# Antibody mutations at a tyrosine-bearing site on a translation elongation factor-like protein

A tyrosine, lying on a strand beside several aliphatic side chains, marks the site addressed here. The target is a translation elongation factor-like protein from Bacteria candidate phyla, and the binder is an antibody Fv. All structures and binding effects described are predicted by computation, not measured experimentally.

Target: MDKAIGKVVHYYDKLGVAIIDLEKGGLKVGDELKFKRGEDEFSQKIESLQVDHKDVDSVKKGDSFGVKVDKPTKVGTQVFLT

Starting antibody: VH: QVQLVQSGAEVKKPGSSVKVSCKASGGSFSGGIYSWVRQAPGQGLEWMGWINAKSGNTNYAQKFQGRVIITADESSNTAYMELNSLKSEDTAVYYCAKISLKISKKPGLDVAVGLNIWGQGTMVTVSS VL: DIVLTQTPLSLPVSLGDQASISCRSSQSIDPDDPDTDLHWYLQKPGQSPKLLIYKISNRFSGVPDRFSGSGSGTDFTLKISRVEAEDLGVYFCSQFDKNEETTFGAGTKLELK

Co-folded model of the target and the binder:
Amino acid sequence: MDKAIGKVVHYYDKLGVAIIDLEKGGLKVGDELKFKRGEDEFSQKIESLQVDHKDVDSVKKGDSFGVKVDKPTKVGTQVFLT
Amino acid sequence: QVQLVQSGAEVKKPGSSVKVSCKASGGSFSGGIYSWVRQAPGQGLEWMGWINAKSGNTNYAQKFQGRVIITADESSNTAYMELNSLKSEDTAVYYCAKISLKISKKPGLDVAVGLNIWGQGTMVTVSS
Amino acid sequence: DIVLTQTPLSLPVSLGDQASISCRSSQSIDPDDPDTDLHWYLQKPGQSPKLLIYKISNRFSGVPDRFSGSGSGTDFTLKISRVEAEDLGVYFCSQFDKNEETTFGAGTKLELK
């Protein structure tokens, strides 16, 4: 069973931005993520990552970061690297 | 780092429309959310709305609902703001600005949403 | 419908003075709530606005420590401990709200006497 690499801790539903705590590994622009909350899931490619008012190329374990998401991504959504 | 460069000054007659462009360079345009803010001469800043460049979703200030159209063109890395039915009160400098996040781990999650990167502004004068 | 009321609208100073600018929001702002934020911007003459203070009291990168923000509930203050020539311009408070919309105060012009 795959384990989540992070979780959604806040979601700006109009902007379409999820704030994610990364609990494992690292991520970079171009990686594909799966978002899962109960029966709802979707995957998307990371096109941008934002930390500290800046676009960054990567994030590491322990970071909190913003990502634009294609579908509603409520707080508590689990994040998986695919 | 993203830079925002806007189109040049315009002089318009009442009842017409204006479309101001905001070209992003030095970063991912489709990864951005862009606000439009105007400033009448000697006056304060007035938020008009924003667009999520990838999805095309918009959020407009109530005052401008029905008159403003904000769009984005990924192929040219450009956001646009069109204001219709111009009046003399619409004489202003129009700014685009990129929405940005400050995220930090204090005890608990600390997130701030602000406007960090601004275009140079576009003067639009509405006169007969 | 959020209203930010700034006072004063014009603040004449001498260099070296302390300056204090007030912003009152029509809605209470919780500093721990990521859904609503109170910020300060500075617009120097002939320039675009620049983010100065975010989330009530945090200085943006490169902002000198003579700038400080404070406040709670509906009442917020920006202070400059010793005004320098580069500090002249118009200061705006701003709120990002639960509707993910931005509101600005009317501005306070900091200018030489």
């Amino acid at each position: 069973m795959d384990k989540a690499i992070g979780k959604v801790v806040h979601y700006y539903d109009k902007l379409g931005v999820a704030i994610i705590d990364l609990e494992k590994g690292g991520l970079k622009v171009g990686d594909e993520l799966k978002f899962k909350r109960g029966e709802d899931e979707f995957s998307q490619k990371i096109e941008s990552l934002q930390v500290d008012h800046k676009d960054v190329d990567s994030v590491k374990k322990g970071d909190s970061f913003g990502v634009k998401v294609d579908k509603p991504t409520k707080v508590g959504t689990q994040v998986f690297l695919t | 780092q993203v830079q925002l460069v806007q189109s040049g000054a315009e002089v318009k007659k009442p009842g017409s429309s204006v479309k101001v462009s905001c070209k992003a360079s030095g970063g991912s345009f489709s990864g951005g959310i862009y606000s439009w803010v105007r400033q009448a001469p000697g006056q304060g800043l007035e938020w008009m709305g924003w667009i999520n460049a990838k999805s095309g979703n918009t959020n407009y200030a109530q005052k401008f609902q029905g008159r403003v159209i904000i769009t984005a063109d990924e192929s040219s890395n450009t956001a646009y703001m069109e204001l219709n039915s111009l009046k003399s009160e619409d004489t202003a400098v129009y700014y685009c600005a990129k929405i940005s996040l400050k995220i930090s781990k204090k005890p608990g999650l600390d997130v701030a949403v602000g406007l960090n990167i601004w275009g140079q502004g576009t003067m639009v004068t509405v006169s007969s | 419908d959020i209203v930010l009321t700034q006072t004063p609208l014009s603040l004449p100073v001498s260099l070296g003075d302390q300056a204090s600018i007030s912003c009152r929001s029509s809605q209470s702002i919780d500093p721990d709530d990521p859904d609503t934020d109170l910020h300060w911007y500075l617009q120097k003459p002939g320039q675009s606005p620049k983010l100065l203070i975010y989330k009530i009291s945090n200085r943006f990168s490169g902002v000198p420590d003579r700038f400080s923000g404070s406040g709670s509930g509906t009442d917020f203050t920006l202070k400059i401990s010793r005004v320098e020539a580069e500090d002249l311009g118009v200061y705006f408070c701003s709120q990002f709200d639960k509707n993910e919309e931005t509101t600005f105060g009317a501005g306070t012009k900091l200018e030489l006497k």

Numbering is sequential along each chain. H: and L: mark the antibody's heavy and light chains; unprefixed residues belong to the target. Initially, CDR-H3 reaches across Tyr12, Ile19 and His53, CDR-H1 and CDR-H2 meet Leu15 and Lys68, and CDR-L3 covers residues 12–15. Each variant is compared with the parent sequence, the best design up to that point.

## H:I33Y/H:L109Y/L:E100P

Predicted binding is greatly reduced, and no reliable complex emerges. The tyrosines may crowd Leu15, which H:Ile33 touches, and Val9 and Ile19, which H:Leu109 covers. Proline also removes a CDR-L3 glutamate that hydrogen-bonds to the backbone of target residues 13–15.

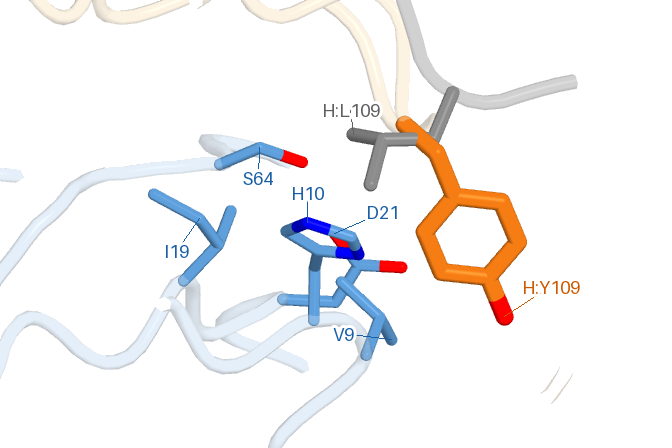
H:L109Y near Val9 and Ile19, with the old side chain gray, the new one orange and target residues blue. Only one of the repeated predictions is pictured each time, with dashes for its possible hydrogen bonds; the text goes by what most predictions agree on, which may be fewer bonds.

## H:N52S/H:V113I/L:F60L

This variant is a poorer predicted binder. In CDR-H2, serine keeps the asparagine's hydrogen bond to Lys68 but loses the one to the Leu15 backbone. Two CDR-H1 backbone bonds to Lys68 also disappear. These losses apparently outweigh the contact H:Ile113 adds with Leu15, while L:Leu60 still meets His53.

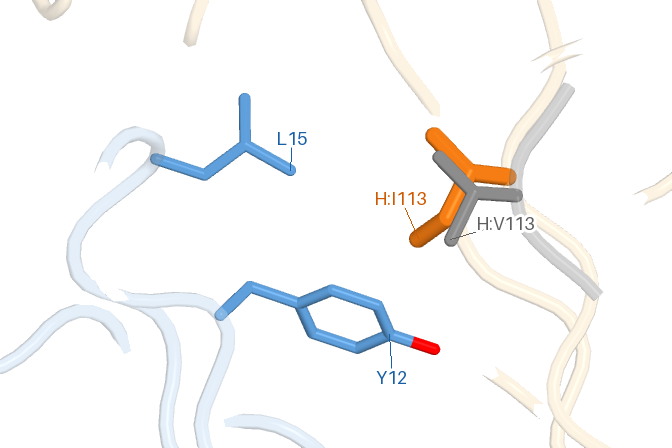
H:V113I beside Tyr12 and Leu15.

## H:N52P/H:L101V/H:I103L

These mutations reduce predicted binding. Proline rests against Lys68 but cannot supply either asparagine hydrogen bond, and CDR-H1 again loses its bonds to Lys68. In CDR-H3, H:Val101 trades packing on Gln50 for Ile19, and H:Leu103 retains Ile19, Ser64 and Phe65. The lost polar contacts are a plausible cause.

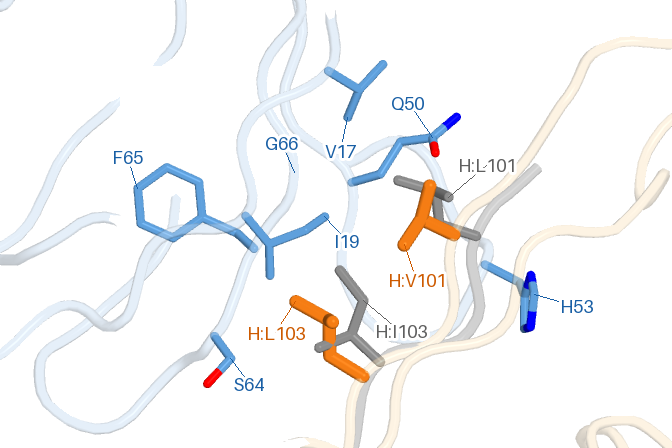
H:L101V/H:I103L near Ile19, Gln50, Ser64 and Phe65.

## H:S28A/L:N99H/L:E100F

The result is a much poorer predicted binder, without a dependable docked structure. H:Ser28 and L:Asn99 only graze Glu47 and Lys14, respectively. Suspicion therefore falls on L:Glu100, since phenylalanine cannot reproduce a carboxylate's hydrogen bonds to the target backbone.

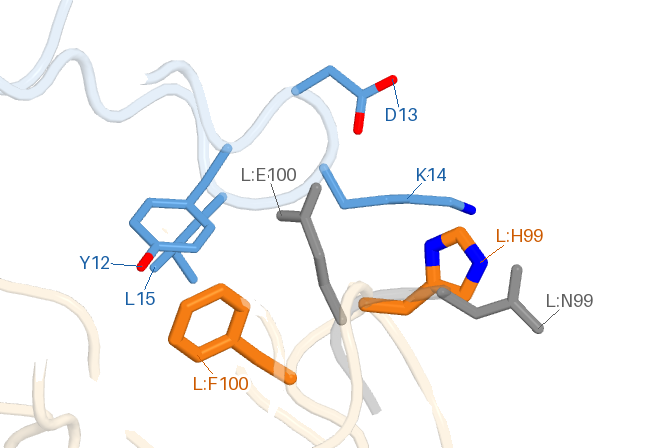
L:N99H/L:E100F beside Tyr12, Asp13, Lys14 and Leu15.

## H:I33V/L:Y54N/L:F60L

Predicted binding is essentially unchanged. The smaller H:Val33 still reaches Leu15, and L:Leu60 preserves the CDR-L2 contact with His53. At framework position L:54, asparagine turns a marginal His53 contact into a hydrogen bond, while H:Leu109 loses Ile19. The starting design remains the parent sequence.

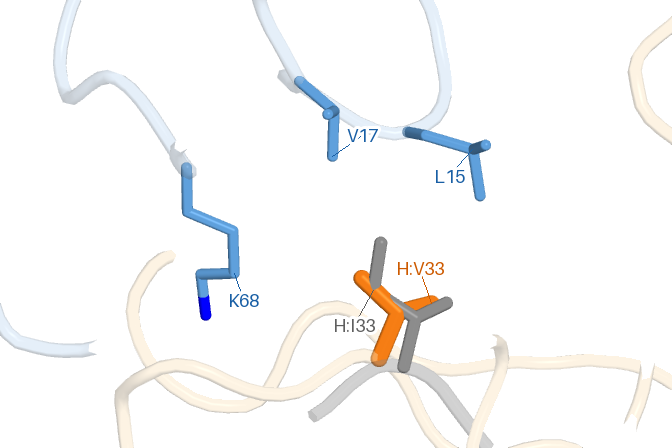
H:I33V near Leu15, Val17 and Lys68.

## H:K102V/H:L109I/H:V113R

With these CDR-H3 mutations, predicted binding falls sharply and the model finds no convincing placement. H:Lys102 gives up its salt bridge to Asp52, H:109 becomes β-branched beside Val9 and Ile19, and arginine replaces a valine lying against Tyr12. A long, charged side chain may fit poorly there, though the effects cannot be separated.

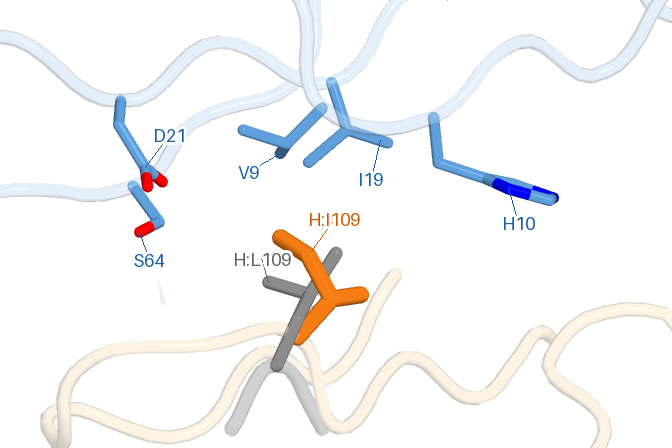
H:L109I near Val9, Ile19 and Ser64.

## H:K54R/H:L101F/H:K102H

This combination is a far better predicted binder and becomes the parent sequence. Where H:Leu101 packs only against Gln50, phenylalanine also reaches Tyr12, Leu15 and Val17, keeping the backbone bonds to Gln50 and His53. H:Arg54 retains the salt bridges to Glu47 and Asp70 and adds contact with Lys68. H:His102 stays against His53 but loses the Asp52 salt bridge, while neighboring H:Ile103 gains a backbone bond to Asp52. Fuller hydrophobic packing probably contributes, although no mutation is tested alone.

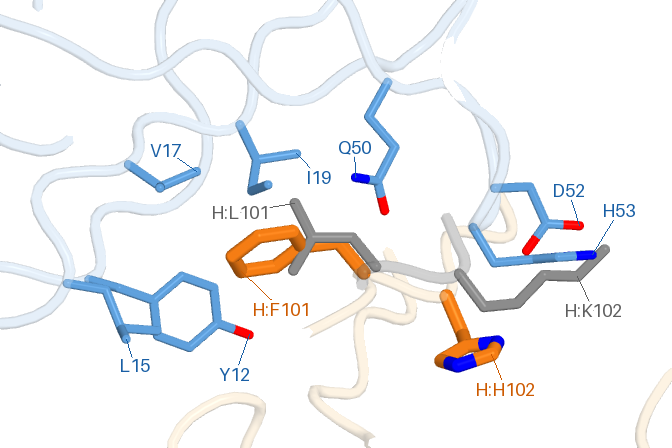
H:L101F/H:K102H among Tyr12, Leu15, Val17, Gln50 and His53.

## H:I33R/H:N52P/H:I103G

Predicted binding is severely reduced, leaving the complex unresolved. Glycine removes the side chain covering Ile19, Asp52, Ser64 and Phe65. Arginine brings positive charge beside Leu15 and near Lys68, and proline eliminates the hydrogen bonds of H:Asn52. Any of these could be damaging.

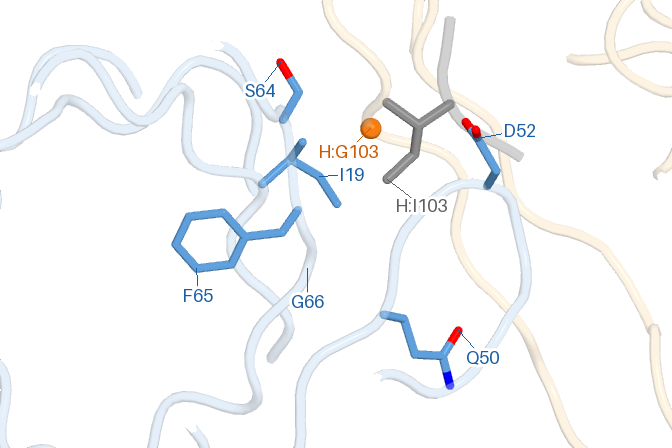
H:I103G near Ile19, Asp52, Ser64 and Phe65.

## H:F101H/H:V111I/H:V113I

The variant is a markedly poorer predicted binder. H:His101 forms new hydrogen bonds to Gln50 and the Gly66 backbone but abandons Tyr12, Leu15 and Val17. Both isoleucines keep the valines' contacts, and H:Ile111 adds His10. Three heavy-chain bonds to Lys68 vanish. A polar ring may suit this largely nonpolar patch badly.

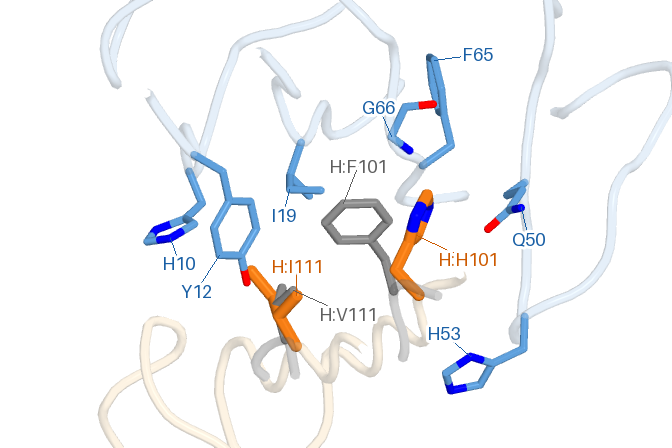
H:F101H/H:V111I near His10, Tyr12, Gln50 and Gly66.

## H:R54M/H:F101L/H:N116D

These mutations leave predicted binding about the same, and the parent sequence stands. Methionine keeps contact with Glu47 and Lys68 without the salt bridges, H:Leu101 relinquishes Tyr12, Leu15 and Val17, and H:116 remains peripheral to His53. New contacts from H:Ile33 to Lys68 and H:Val113 to Leu15 may compensate. Phenylalanine alone therefore may not account for the earlier gain.

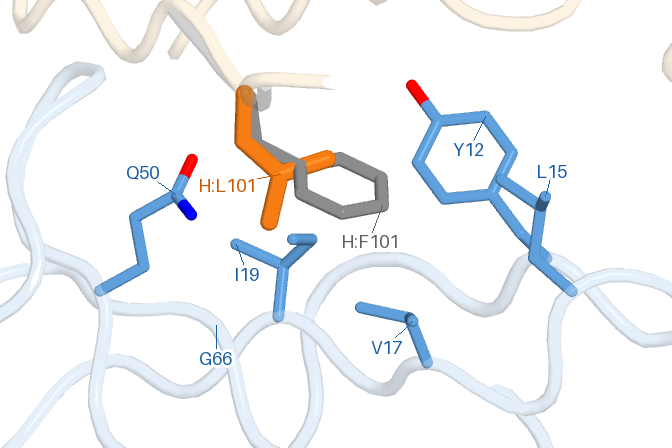
H:F101L near Tyr12, Leu15, Val17 and Gln50.

## H:R54Q/H:K98L/H:L109V

Predicted binding is improved, making this the new parent sequence. H:Gln54 packs against Lys68 but gives up Glu47 and Asp70, and H:Leu98 loses the Asp55 salt bridge without finding another steady partner. H:Val109 touches Asp21 and Ser64 as well as Val9. At Lys68, a backbone bond from H:Gly31 replaces three earlier hydrogen bonds. Exposed salt bridges may be worth little here, and removing positive charge near Lys68 may help.

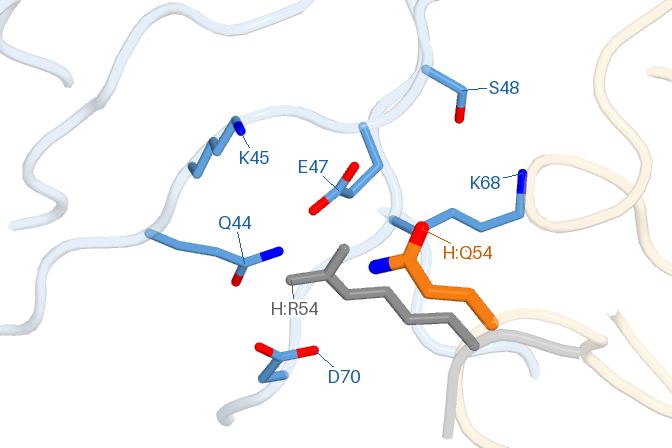
H:R54Q near Glu47, Lys68 and Asp70.

## H:S28L/H:V111A/L:P34R

A large reduction in predicted binding follows. H:Ala111 keeps Ile19 but no longer reaches Tyr12. In CDR-L1, arginine exchanges the proline's backbone bond to Tyr12 for bonds to Val9 and His10. H:Ile103 loses Asp52, and H:Val109 loses Val9. Looser packing around Tyr12 likely outweighs the new contact between H:Leu28 and Asp57.

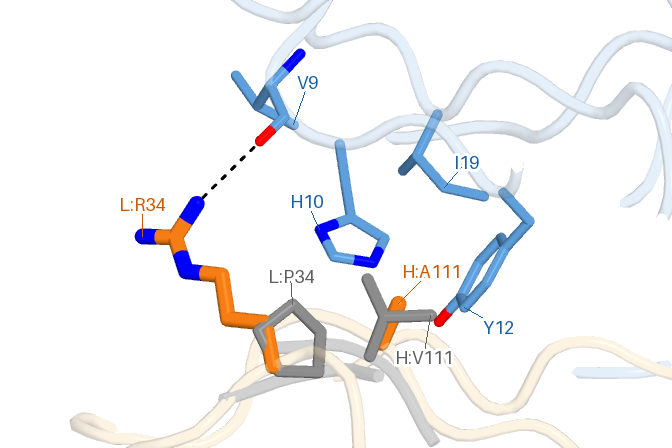
L:P34R/H:V111A around Val9, His10, Tyr12 and Ile19.

## H:N52L/H:I103K/L:P34Y

This is a far poorer predicted binder, with no trustworthy binding geometry. Leucine cannot replace the asparagine's bond to Leu15, lysine puts a charge where isoleucine covers Ile19 and Phe65, and tyrosine adds bulk beside His10. Their individual costs are unknown.

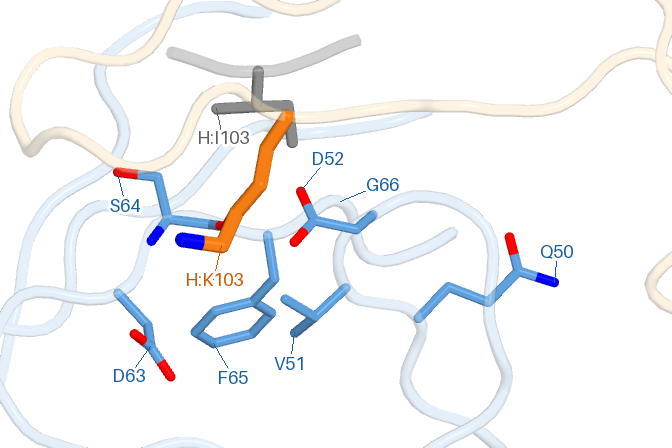
H:I103K near Asp52, Ser64 and Phe65.

## H:Q54S/H:H102M/L:P34I

No appreciable change in predicted binding results, so the parent sequence is retained. H:Ser54 adds a hydrogen bond to Lys68, and H:Met102 takes over the packing against His53. L:Ile34 keeps His10 but loses the backbone bond to Tyr12. These positions seem to allow some variation.

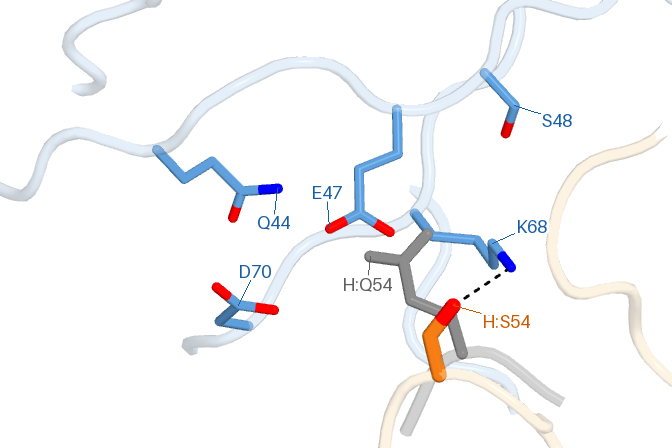
H:Q54S near Glu47, Lys68 and Asp70.

## H:N52T/H:F101V/L:F60L

Predicted binding is strongly reduced. H:Val101 retains only its backbone bond to His53, losing Tyr12, Leu15, Val17, Ile19 and Gln50. H:Thr52 touches Leu15 without hydrogen-bonding to it, and L:Leu60 scarcely reaches His53. Because L:F60L also occurs in a neutral variant, the heavy-chain mutations are the likelier causes.

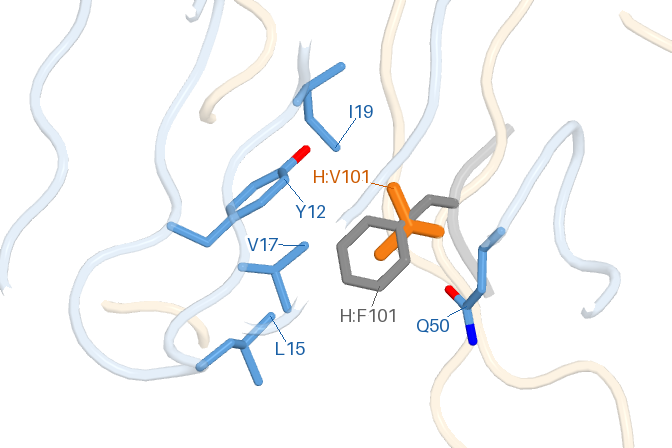
H:F101V near Tyr12, Leu15, Val17, Ile19 and Gln50.

## The resulting design

The best design carries H:K54Q/H:K98L/H:L101F/H:K102H/H:L109V. It is a far better predicted binder than the starting antibody, and its interface is modelled with confidence.

Final sequence: VH: QVQLVQSGAEVKKPGSSVKVSCKASGGSFSGGIYSWVRQAPGQGLEWMGWINAQSGNTNYAQKFQGRVIITADESSNTAYMELNSLKSEDTAVYYCALISFHISKKPGVDVAVGLNIWGQGTMVTVSS VL: DIVLTQTPLSLPVSLGDQASISCRSSQSIDPDDPDTDLHWYLQKPGQSPKLLIYKISNRFSGVPDRFSGSGSGTDFTLKISRVEAEDLGVYFCSQFDKNEETTFGAGTKLELK

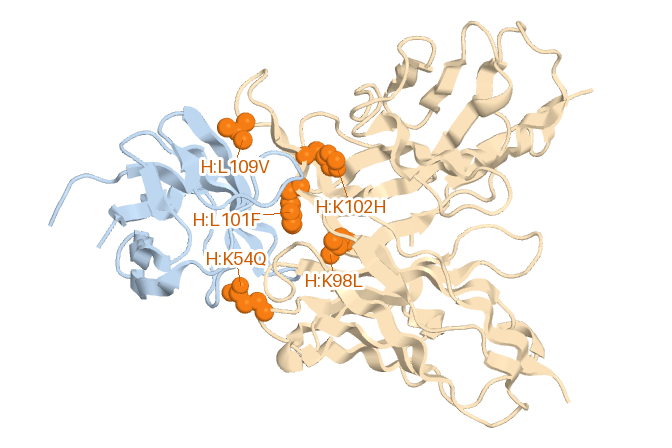
The whole final complex, with the target pale blue, the binder pale orange and side chains differing from the start as orange spheres.

## What the target favors

Because mutations come in groups, these preferences are inferences. The predictions favor hydrophobic coverage of Tyr12, Leu15, Val17 and Ile19. Phenylalanine at H:101 reaches all four, with leucine a workable alternative. Around it, the favored residues are isoleucine at H:103, valine at H:109, H:111 and H:113, and isoleucine or valine at H:33.

Hydrogen bonds to the target backbone secure this patch: H:Asn52 to Leu15, L:Glu100 to residues 13–15, and H:101 to His53. Every variant replacing H:Asn52, H:Ile103 or L:Glu100 is a poorer predicted binder. H:54 and H:102 are more permissive and accept uncharged side chains, and the salt bridges to Glu47, Asp52, Asp55 and Asp70 appear dispensable.

The predictions argue against valine or histidine at H:101, against shrinking H:103 or H:111, and against placing tyrosine, arginine or lysine in the aliphatic positions that cover the hydrophobic patch.